Our target was a Fido domain-containing protein.

Target sequence: MTDSTDPAPRITDLSSIEPENFKFRNTQFLRADGHHYDNPHDESFLEQRKEIWRVRNGDLERVLEEFPTDRPLPEQCALWIHALVGKHFFPDANHRTAIVTLRKLLRDNGMEPGEWSTERVKRVRAESHDVRREIPPIHLDGLYEKDELYRVWLQFFGEVLPEEYR

Starting minibinder sequence: QKFSFFFSDEQQEVLLKLKDELWKNRGFGPDSQEAIREAVRSFVESFDDNFDTDDVFDILLLDFL

Here is the predicted structure of the unmutated complex.
Amino acid sequence: MTDSTDPAPRITDLSSIEPENFKFRNTQFLRADGHHYDNPHDESFLEQRKEIWRVRNGDLERVLEEFPTDRPLPEQCALWIHALVGKHFFPDANHRTAIVTLRKLLRDNGMEPGEWSTERVKRVRAESHDVRREIPPIHLDGLYEKDELYRVWLQFFGEVLPEEYR
Amino acid sequence: QKFSFFFSDEQQEVLLKLKDELWKNRGFGPDSQEAIREAVRSFVESFDDNFDTDDVFDILLLDFL
């Protein structure tokens, strides 16, 4: 059942991601004054990790529970990024956390996300930061809004996802 | 939940050393990505854990961007 009549793949199973999975990945991006930590027992590292782990699990659970599973994959990907970047649950690294968790979610749903050019990722992240700053904070409080932040990422996924996933 | 949401101390130390080496070498160029992916595969395999090589590689790559 691999011919052209198969439905396009979508994210339909989010059971592989729990709130702790976001926190674990966000922790891996911690830095001190722009430098990577090199000691897992560093007190500053441990203190910043505690702040990440204080994020309410219920808030992250809403992302998983309310995620739209009935939309085309490029829209799903853009909405996932919007949820994490727009809500800004973590003190830092929300884009990186959104991207890495999305790629895991795609693989766990039987897809291969492919190689996304580092140049394209840098460019879309910069544009994403710019457009997010222009959105009034009250409009960033909702999940899965189709605003300019969503549209930036929808265009990116239209370019980088394999054609068979669209 | 049977598995820790953290790398073990040993795993974290190895991962932090790998990040430090990448930083010093300024290195996610096209020629280095395969070498980095192999280092990640060795890391994941050496600790008999259920971590996914692709997931760890994505973390390292995004940490550089």

Every structure and outcome you will hear about was computed, and none was measured.

We began with D52N. The binder's D52, in a loop, formed a salt bridge with the target's R107. The replacement was predicted to be strongly affinity-reducing, and we kept the starting design. The variant could not be placed on the target with any confidence. Asparagine has nearly the shape of aspartate, so the missing negative charge was the likely cause.

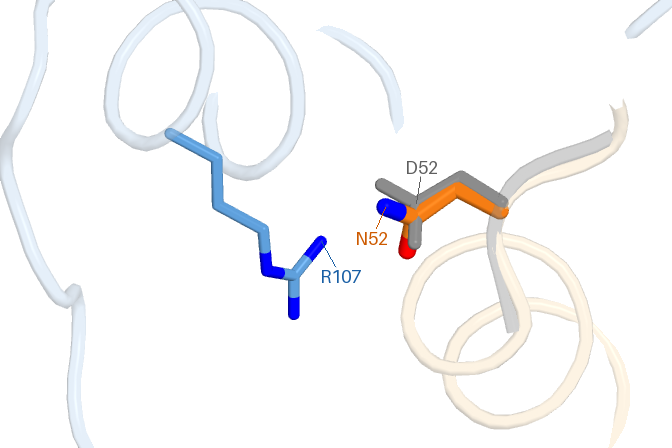
D52N beside the target's R107, with the old side chain gray, the new one orange and target residues blue. Here and below, any dashes link polar atoms that lie close in one sampled model; the text follows the consensus of the predictions, so the two can differ.

Round two tried K19L in the binder's first helix, where the lysine hydrogen-bonded to the backbone of the target's Q28. K19L was predicted to weaken binding greatly and was dropped. Again no reliable pose emerged. A leucine side chain cannot donate a hydrogen bond, which may explain the loss.

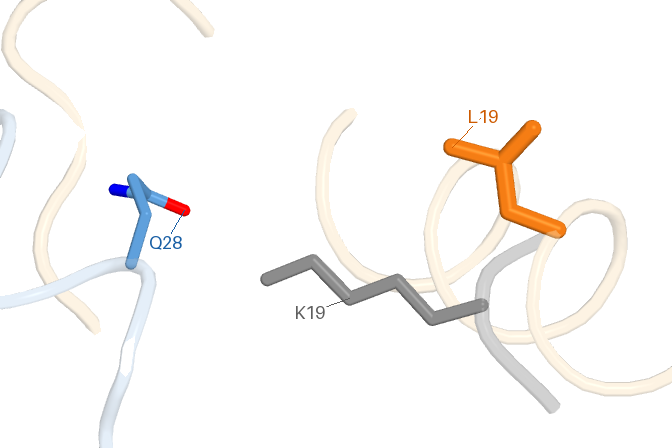
K19L near the target's Q28, with the variant laid onto the earlier design's pose.

Next came D9P/D55E. In the first helix, D9 grazed the target's P40 and H41; in the third, D55 made salt bridges with the target's R25 and R107. Predicted affinity decreased relative to the best design so far, and we kept neither replacement. P9 made no lasting contact, while E55 leaned against the target's R25 and K104 and bridged only to R25. Glutamate may have been too long to serve both arginines, though the proline could also have contributed.

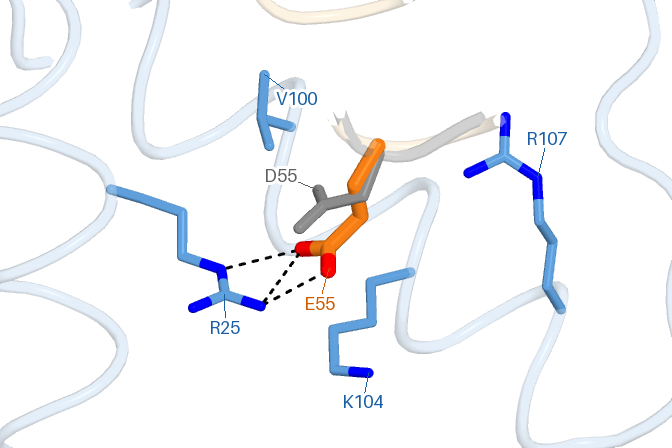
D55E with the target's R25, V100, K104 and R107.

Round four tested L65N at the binder's C-terminus, where leucine rested against the target's T118, V121 and K122. In predicted affinity the variant came out ahead, and it became the best design so far. N65 stayed against T118 and K122 but let go of V121. These contacts do not explain the gain.

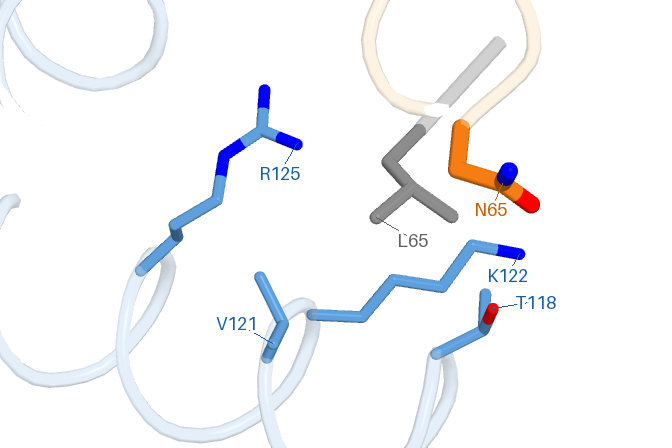
L65N with the target's T118, V121, K122 and R125.

Then we tried W23H/D31I/N65I. Neither W23, in the first helix, nor D31, in a loop, had a lasting target contact, and N65 lay against the target's T118 and K122. Grafting these on improved the binder's predicted grip, and all three were carried forward. H23 met the target's R31, while I31 stayed clear of the interface. I65 nestled against the target's T118 and V121, and its backbone hydrogen-bonded to R125. A better-seated terminus may have helped, but we could not divide the credit.

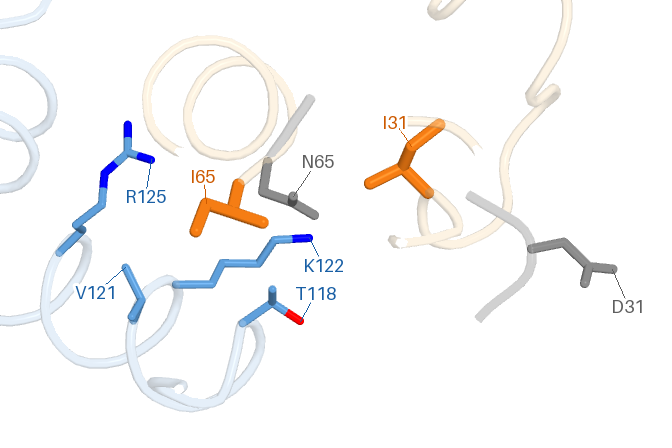
N65I and D31I, with the target's T118, V121, K122 and R125.

Round six combined L15F/I59L/L61F. In the first helix, L15 brushed the target's Q28; in the third, I59 sat against Q28 and L61 against the target's T118. Predicted binding held steady, so the best design so far stood. F15 engaged Q28 more fully, L59 spread across the target's R25, Q28, F29 and V100, and F61 stayed on T118. The binder's I65, however, lost its backbone hydrogen bond, so gains and losses may have cancelled.

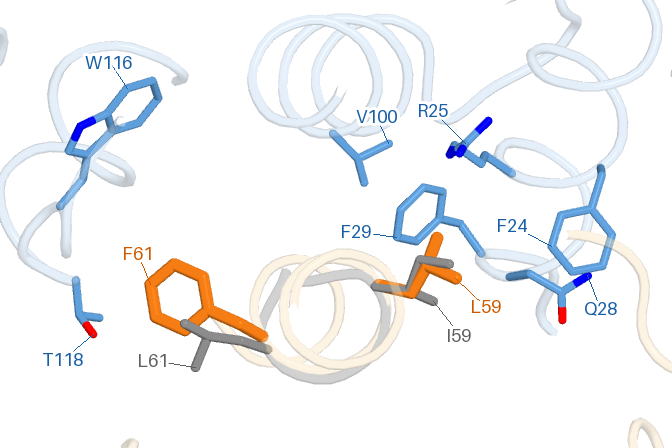
I59L and L61F with target residues including R25, Q28, F29, V100 and T118.

We moved on to K19V/L61V. By now K19 hydrogen-bonded to the backbone of the target's Q28 and L30, and L61 still lay against its T118. The prediction classed the pair as strongly affinity-reducing, and we discarded it. V19 had no stable contact, V61 hardly reached T118, and the pose shifted, costing the binder's Q12 and L16 their hold on the target's F45. Together with K19L, this suggested that the lysine anchored the first helix, although L61V may have added to the damage.

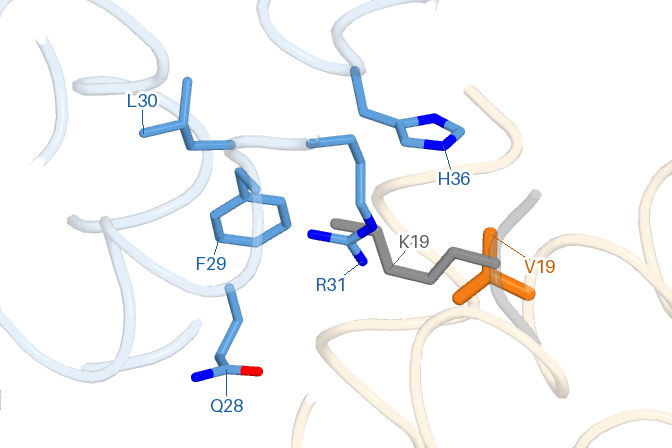
K19V with the target's Q28, F29, L30, R31 and H36.

Round eight made the single replacement L62F. This third-helix leucine sat among the target's F29, R96, I99 and V100. L62F had essentially no effect on predicted binding and was not adopted. The ring kept I99 and V100 but exchanged F29 and R96 for the target's R103 and V121. This largely hydrophobic patch apparently had room for either side chain.

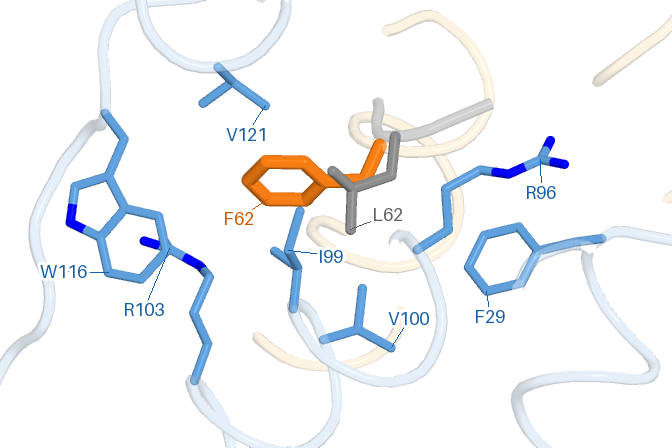
L62F with target residues including F29, R96, I99, V100, R103 and V121.

Next was L16E/I65W. The first-helix L16 touched the target's R31, A32 and F45, while I65 touched its T118 and V121 and held R125 through the backbone. Predicted affinity fell sharply against the best design so far, and both replacements were dropped. E16 made a salt bridge with R31 but left A32 and F45. W65 kept the old contacts, reached the target's I99 and W116, and hydrogen-bonded to T118. The loss of hydrophobic packing at 16 was a plausible culprit, though the bulky tryptophan could not be cleared.

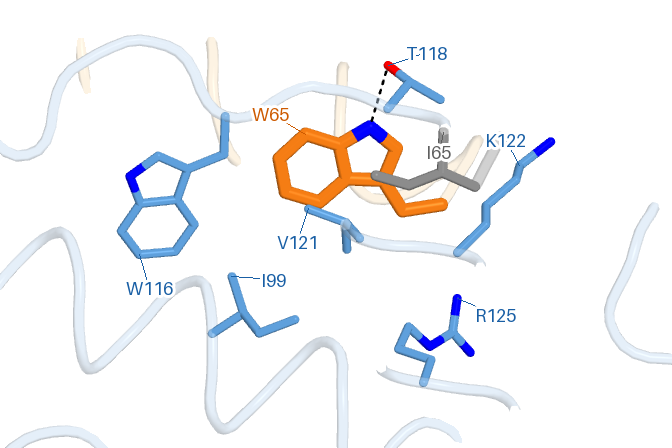
I65W with the target's I99, W116, T118, V121, K122 and R125.

Round ten paired F6Y/L15F. F6, in the binder's N-terminal loop, lay against the target's E20, F24 and W53, and L15 skimmed its Q28. The variant's predicted affinity came out ahead, making it the best design so far. Y6 kept E20 and F24, left W53, and gained a hydrogen bond to the target's N21, while F15 still only skimmed Q28. The new hydroxyl offered a tempting explanation, but this round could not separate the two replacements.

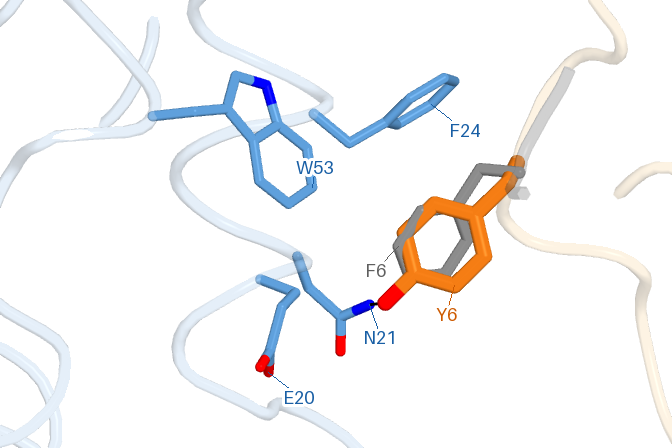
F6Y with the target's E20, N21, F24 and W53.

Then came F3L/D55I/D58E. The loop residue F3 brushed the target's K104. In the third helix, D55 bridged to the target's R25 and R107, and D58 to its R103 and R107. Grafting these on greatly loosened the predicted grip, so none was kept. L3 had no regular contact, and E58 preserved its salt bridges. I55 lay against R25 and K104 with no charge to offer them, and the binder's D52 lost the salt bridge it had by then formed with K104. Removing an acid from such a basic surface was probably the main cost.

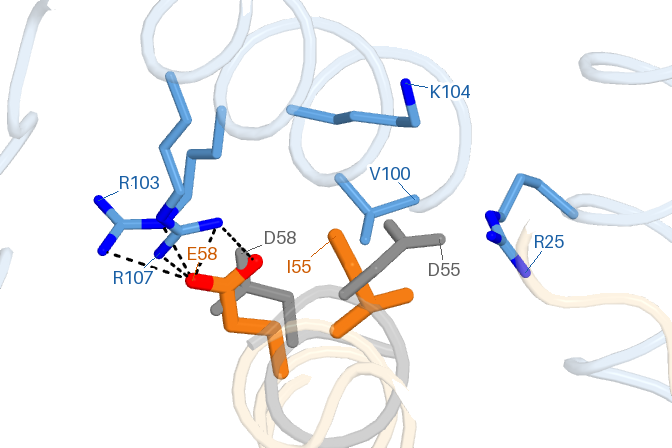
D55I and D58E with the target's R25, V100, R103, K104 and R107.

Round twelve tried Y6I/I59L/I65L. Y6 touched the target's E20, N21 and F24, I59 its Q28 and F29, and I65 its T118, V121 and R125. Modelled binding stayed about level, and the best design so far remained. I6 made only glancing contact with F24. L59 added the target's R25 and V100, and L65 added K122 while keeping the backbone bond to R125. Either position 6 mattered less than it had seemed, or changes elsewhere made up for it.

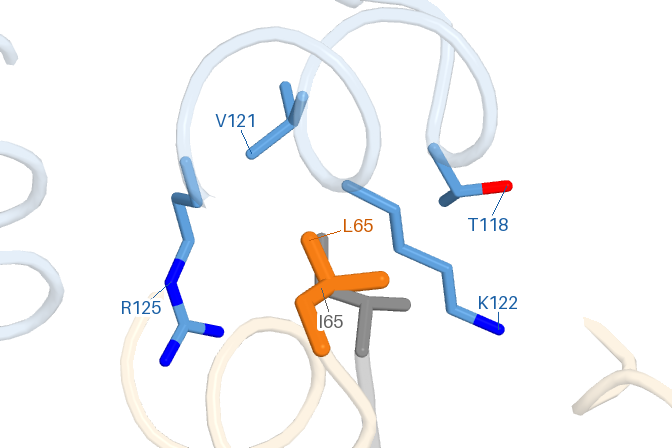
I65L with the target's T118, V121, K122 and R125.

We next tested Q12N/D55E/D63S. In the first helix, Q12 hydrogen-bonded to the target's Q28 and rested on its F45. In the third, D55 paired with the target's R25 and R107, and D63 with its R96. This set was predicted to be affinity-reducing, and we left it behind. The shorter N12 lost its partners, E55 again bridged to R25 alone, and S63 merely grazed the target's F29. Each replacement removed a polar interaction, so any of them could have been responsible.

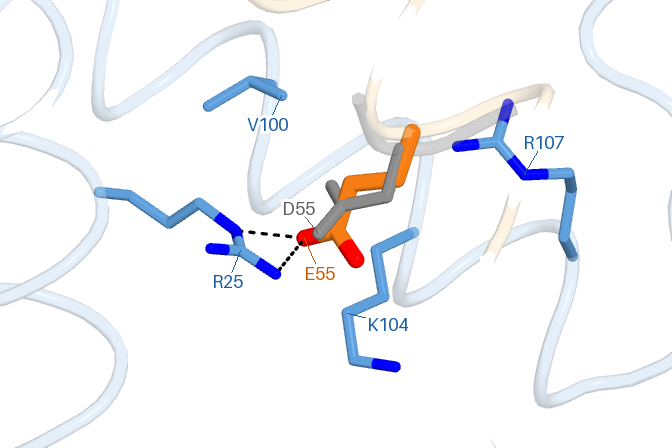
D55E with the target's R25, V100, K104 and R107.

Round fourteen brought Y6F/S42E/D54A. Y6 lay against the target's E20 and F24 and hydrogen-bonded to its N21. S42, in the second helix, had no lasting contact, and D54, in the third, leaned on the target's R107 without a salt bridge. Together they made no clear difference to predicted binding and were not adopted. F6 kept the packing without the hydrogen bond, E42 stayed away from the target, and A54 still touched R107. This cast further doubt on the tyrosine hydroxyl, and suggested that position 54 did not need its charge.

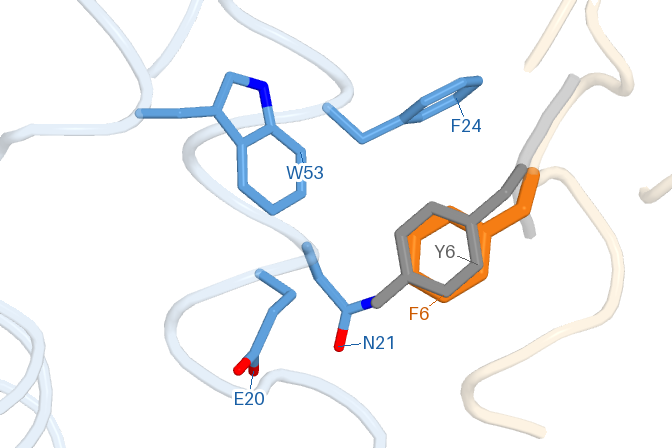
Y6F with the target's E20, N21, F24 and W53.

Then we tried Q33R in the second helix, where glutamine just reached the target's T118. Predicted affinity was maintained, and the best design so far stayed in place. R33 formed a salt bridge with the target's E115 and a hydrogen bond to the backbone of its W116, while the binder's L61 lost T118. That loss, or the cost of taking charged groups out of water, may have offset the new bonds.

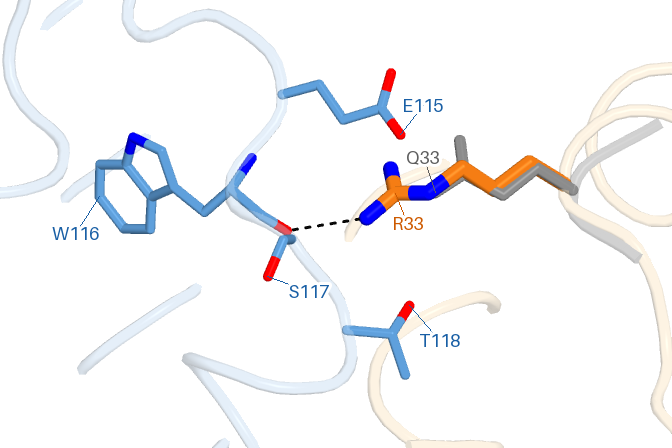
Q33R with the target's E115, W116, S117 and T118.

Round sixteen revisited L62F, now with Y6 and F15 present. The leucine still sat among the target's F29, R96, I99 and V100. In predicted affinity the variant came out even, so we kept leucine. As before, the ring traded F29 and R96 for the target's R103 and V121, which supported the idea of a patch that tolerated extra bulk without rewarding it.

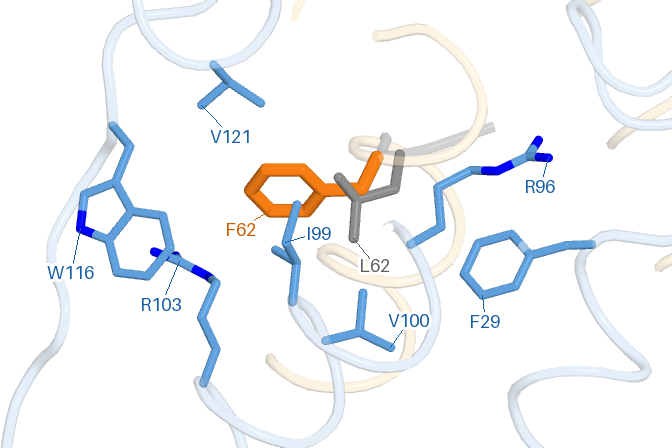
L62F with target residues including F29, R96, I99, V100, R103 and V121.

Next we tested I59L by itself, replacing the isoleucine that lay against the target's Q28 and F29. Grafting it onto the best design so far loosened the predicted grip, and isoleucine stayed. L59 once more added the target's R25 and V100, but the binder's D52 lost its salt bridge to the target's K104. Leucine may have seated the third helix less well, a cost that accompanying replacements could have masked in rounds six and twelve. Touching more residues was evidently not enough.

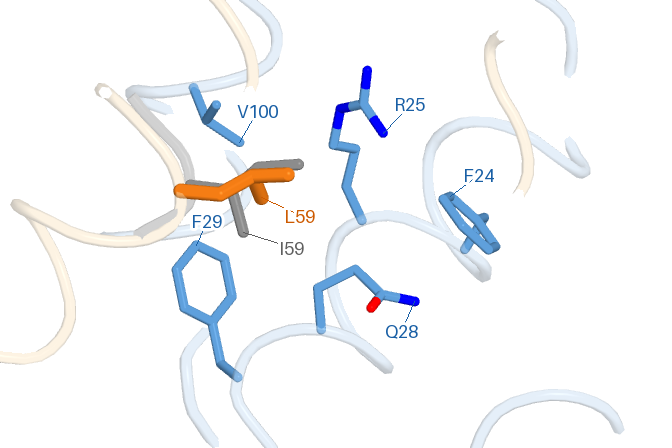
I59L with the target's F24, R25, Q28, F29 and V100.

Round eighteen tried F5Y in the N-terminal loop, where phenylalanine lightly touched the target's N21, F24 and R25. Predicted binding held steady, and the replacement was not kept. Y5 made the same faint contacts, its hydroxyl apparently finding no partner.

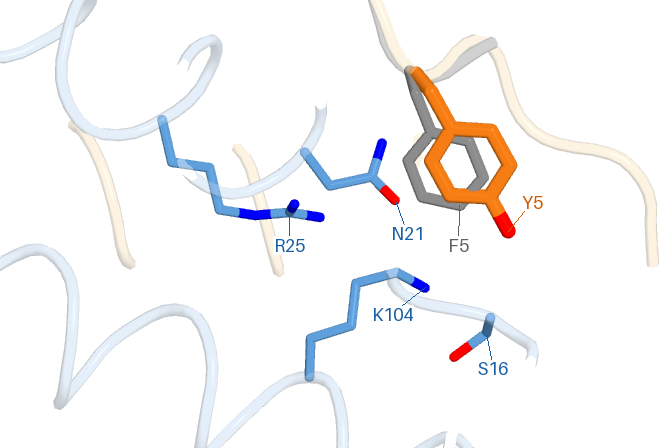
F5Y with the target's S16, N21, R25 and K104.

We then tested D58L/D63S/I65F. D58 bridged to the target's R103 and R107, D63 bridged to its R96, and I65 lay against its T118 and V121 with a backbone bond to R125. The prediction classed this set as strongly affinity-reducing, and it was discarded. L58 touched the target's V100 and R103 but could form no salt bridge, S63 only grazed R96 and nearby residues, and F65 held just the target's K122. Stripping acids from the third helix was a likely cause, though the unseated terminus may have shared the blame.

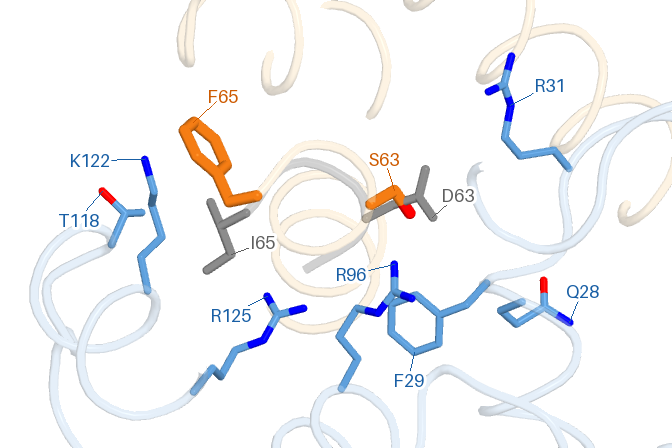
I65F and D63S with target residues including F29, R96, T118, K122 and R125.

That left the design from round ten as the best overall. It differed from the start by F6Y/L15F/W23H/D31I/L65I, had a confidently modelled interface, and was predicted to bind far better.

Final sequence: QKFSFYFSDEQQEVFLKLKDELHKNRGFGPISQEAIREAVRSFVESFDDNFDTDDVFDILLLDFI

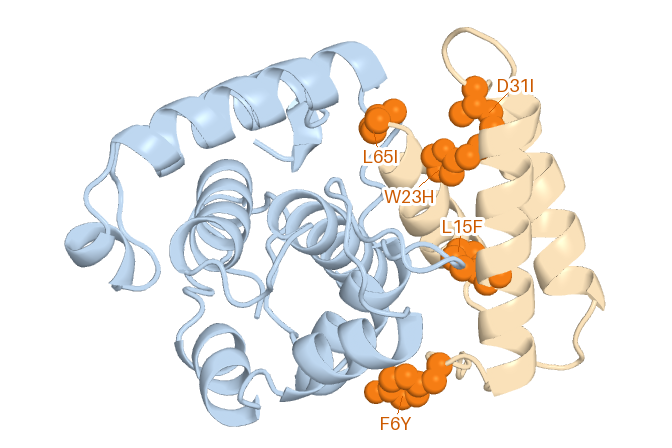
The whole final complex, with the target pale blue, the binder pale orange and side chains that differ from the start as orange spheres.

So what did this target want? Above all, the predictions favored acidic side chains facing its R25, R96, R103, K104 and R107, supplied by the binder's D52, D55, D58 and D63. The evidence was cleanest for D52, the only one changed alone. Every variant that replaced D55 fared worse, even with glutamate. The predictions also favored lysine at binder position 19, bonding to the backbone of the target's Q28 and L30, along with Q12 and a hydrophobic L16 against the target's F45, although those two were only changed in company.

Between the charges, the predictions favored isoleucine at binder position 59 against the target's Q28 and F29, and accepted leucine or phenylalanine at 62 over its I99 and V100. At 65, a medium-sized side chain near the target's T118 served well, and it did not have to be hydrophobic. Binder positions 5, 6, 33 and 54 appeared more forgiving.

The changes to avoid, on these predictions, were neutralizing the salt-bridging acids, putting a hydrophobic residue at 19 and, less certainly, placing a charge at 16 or an aromatic ring at 65. Extra contacts alone were a poor guide to predicted affinity, especially when an existing salt bridge or backbone hydrogen bond was lost along the way.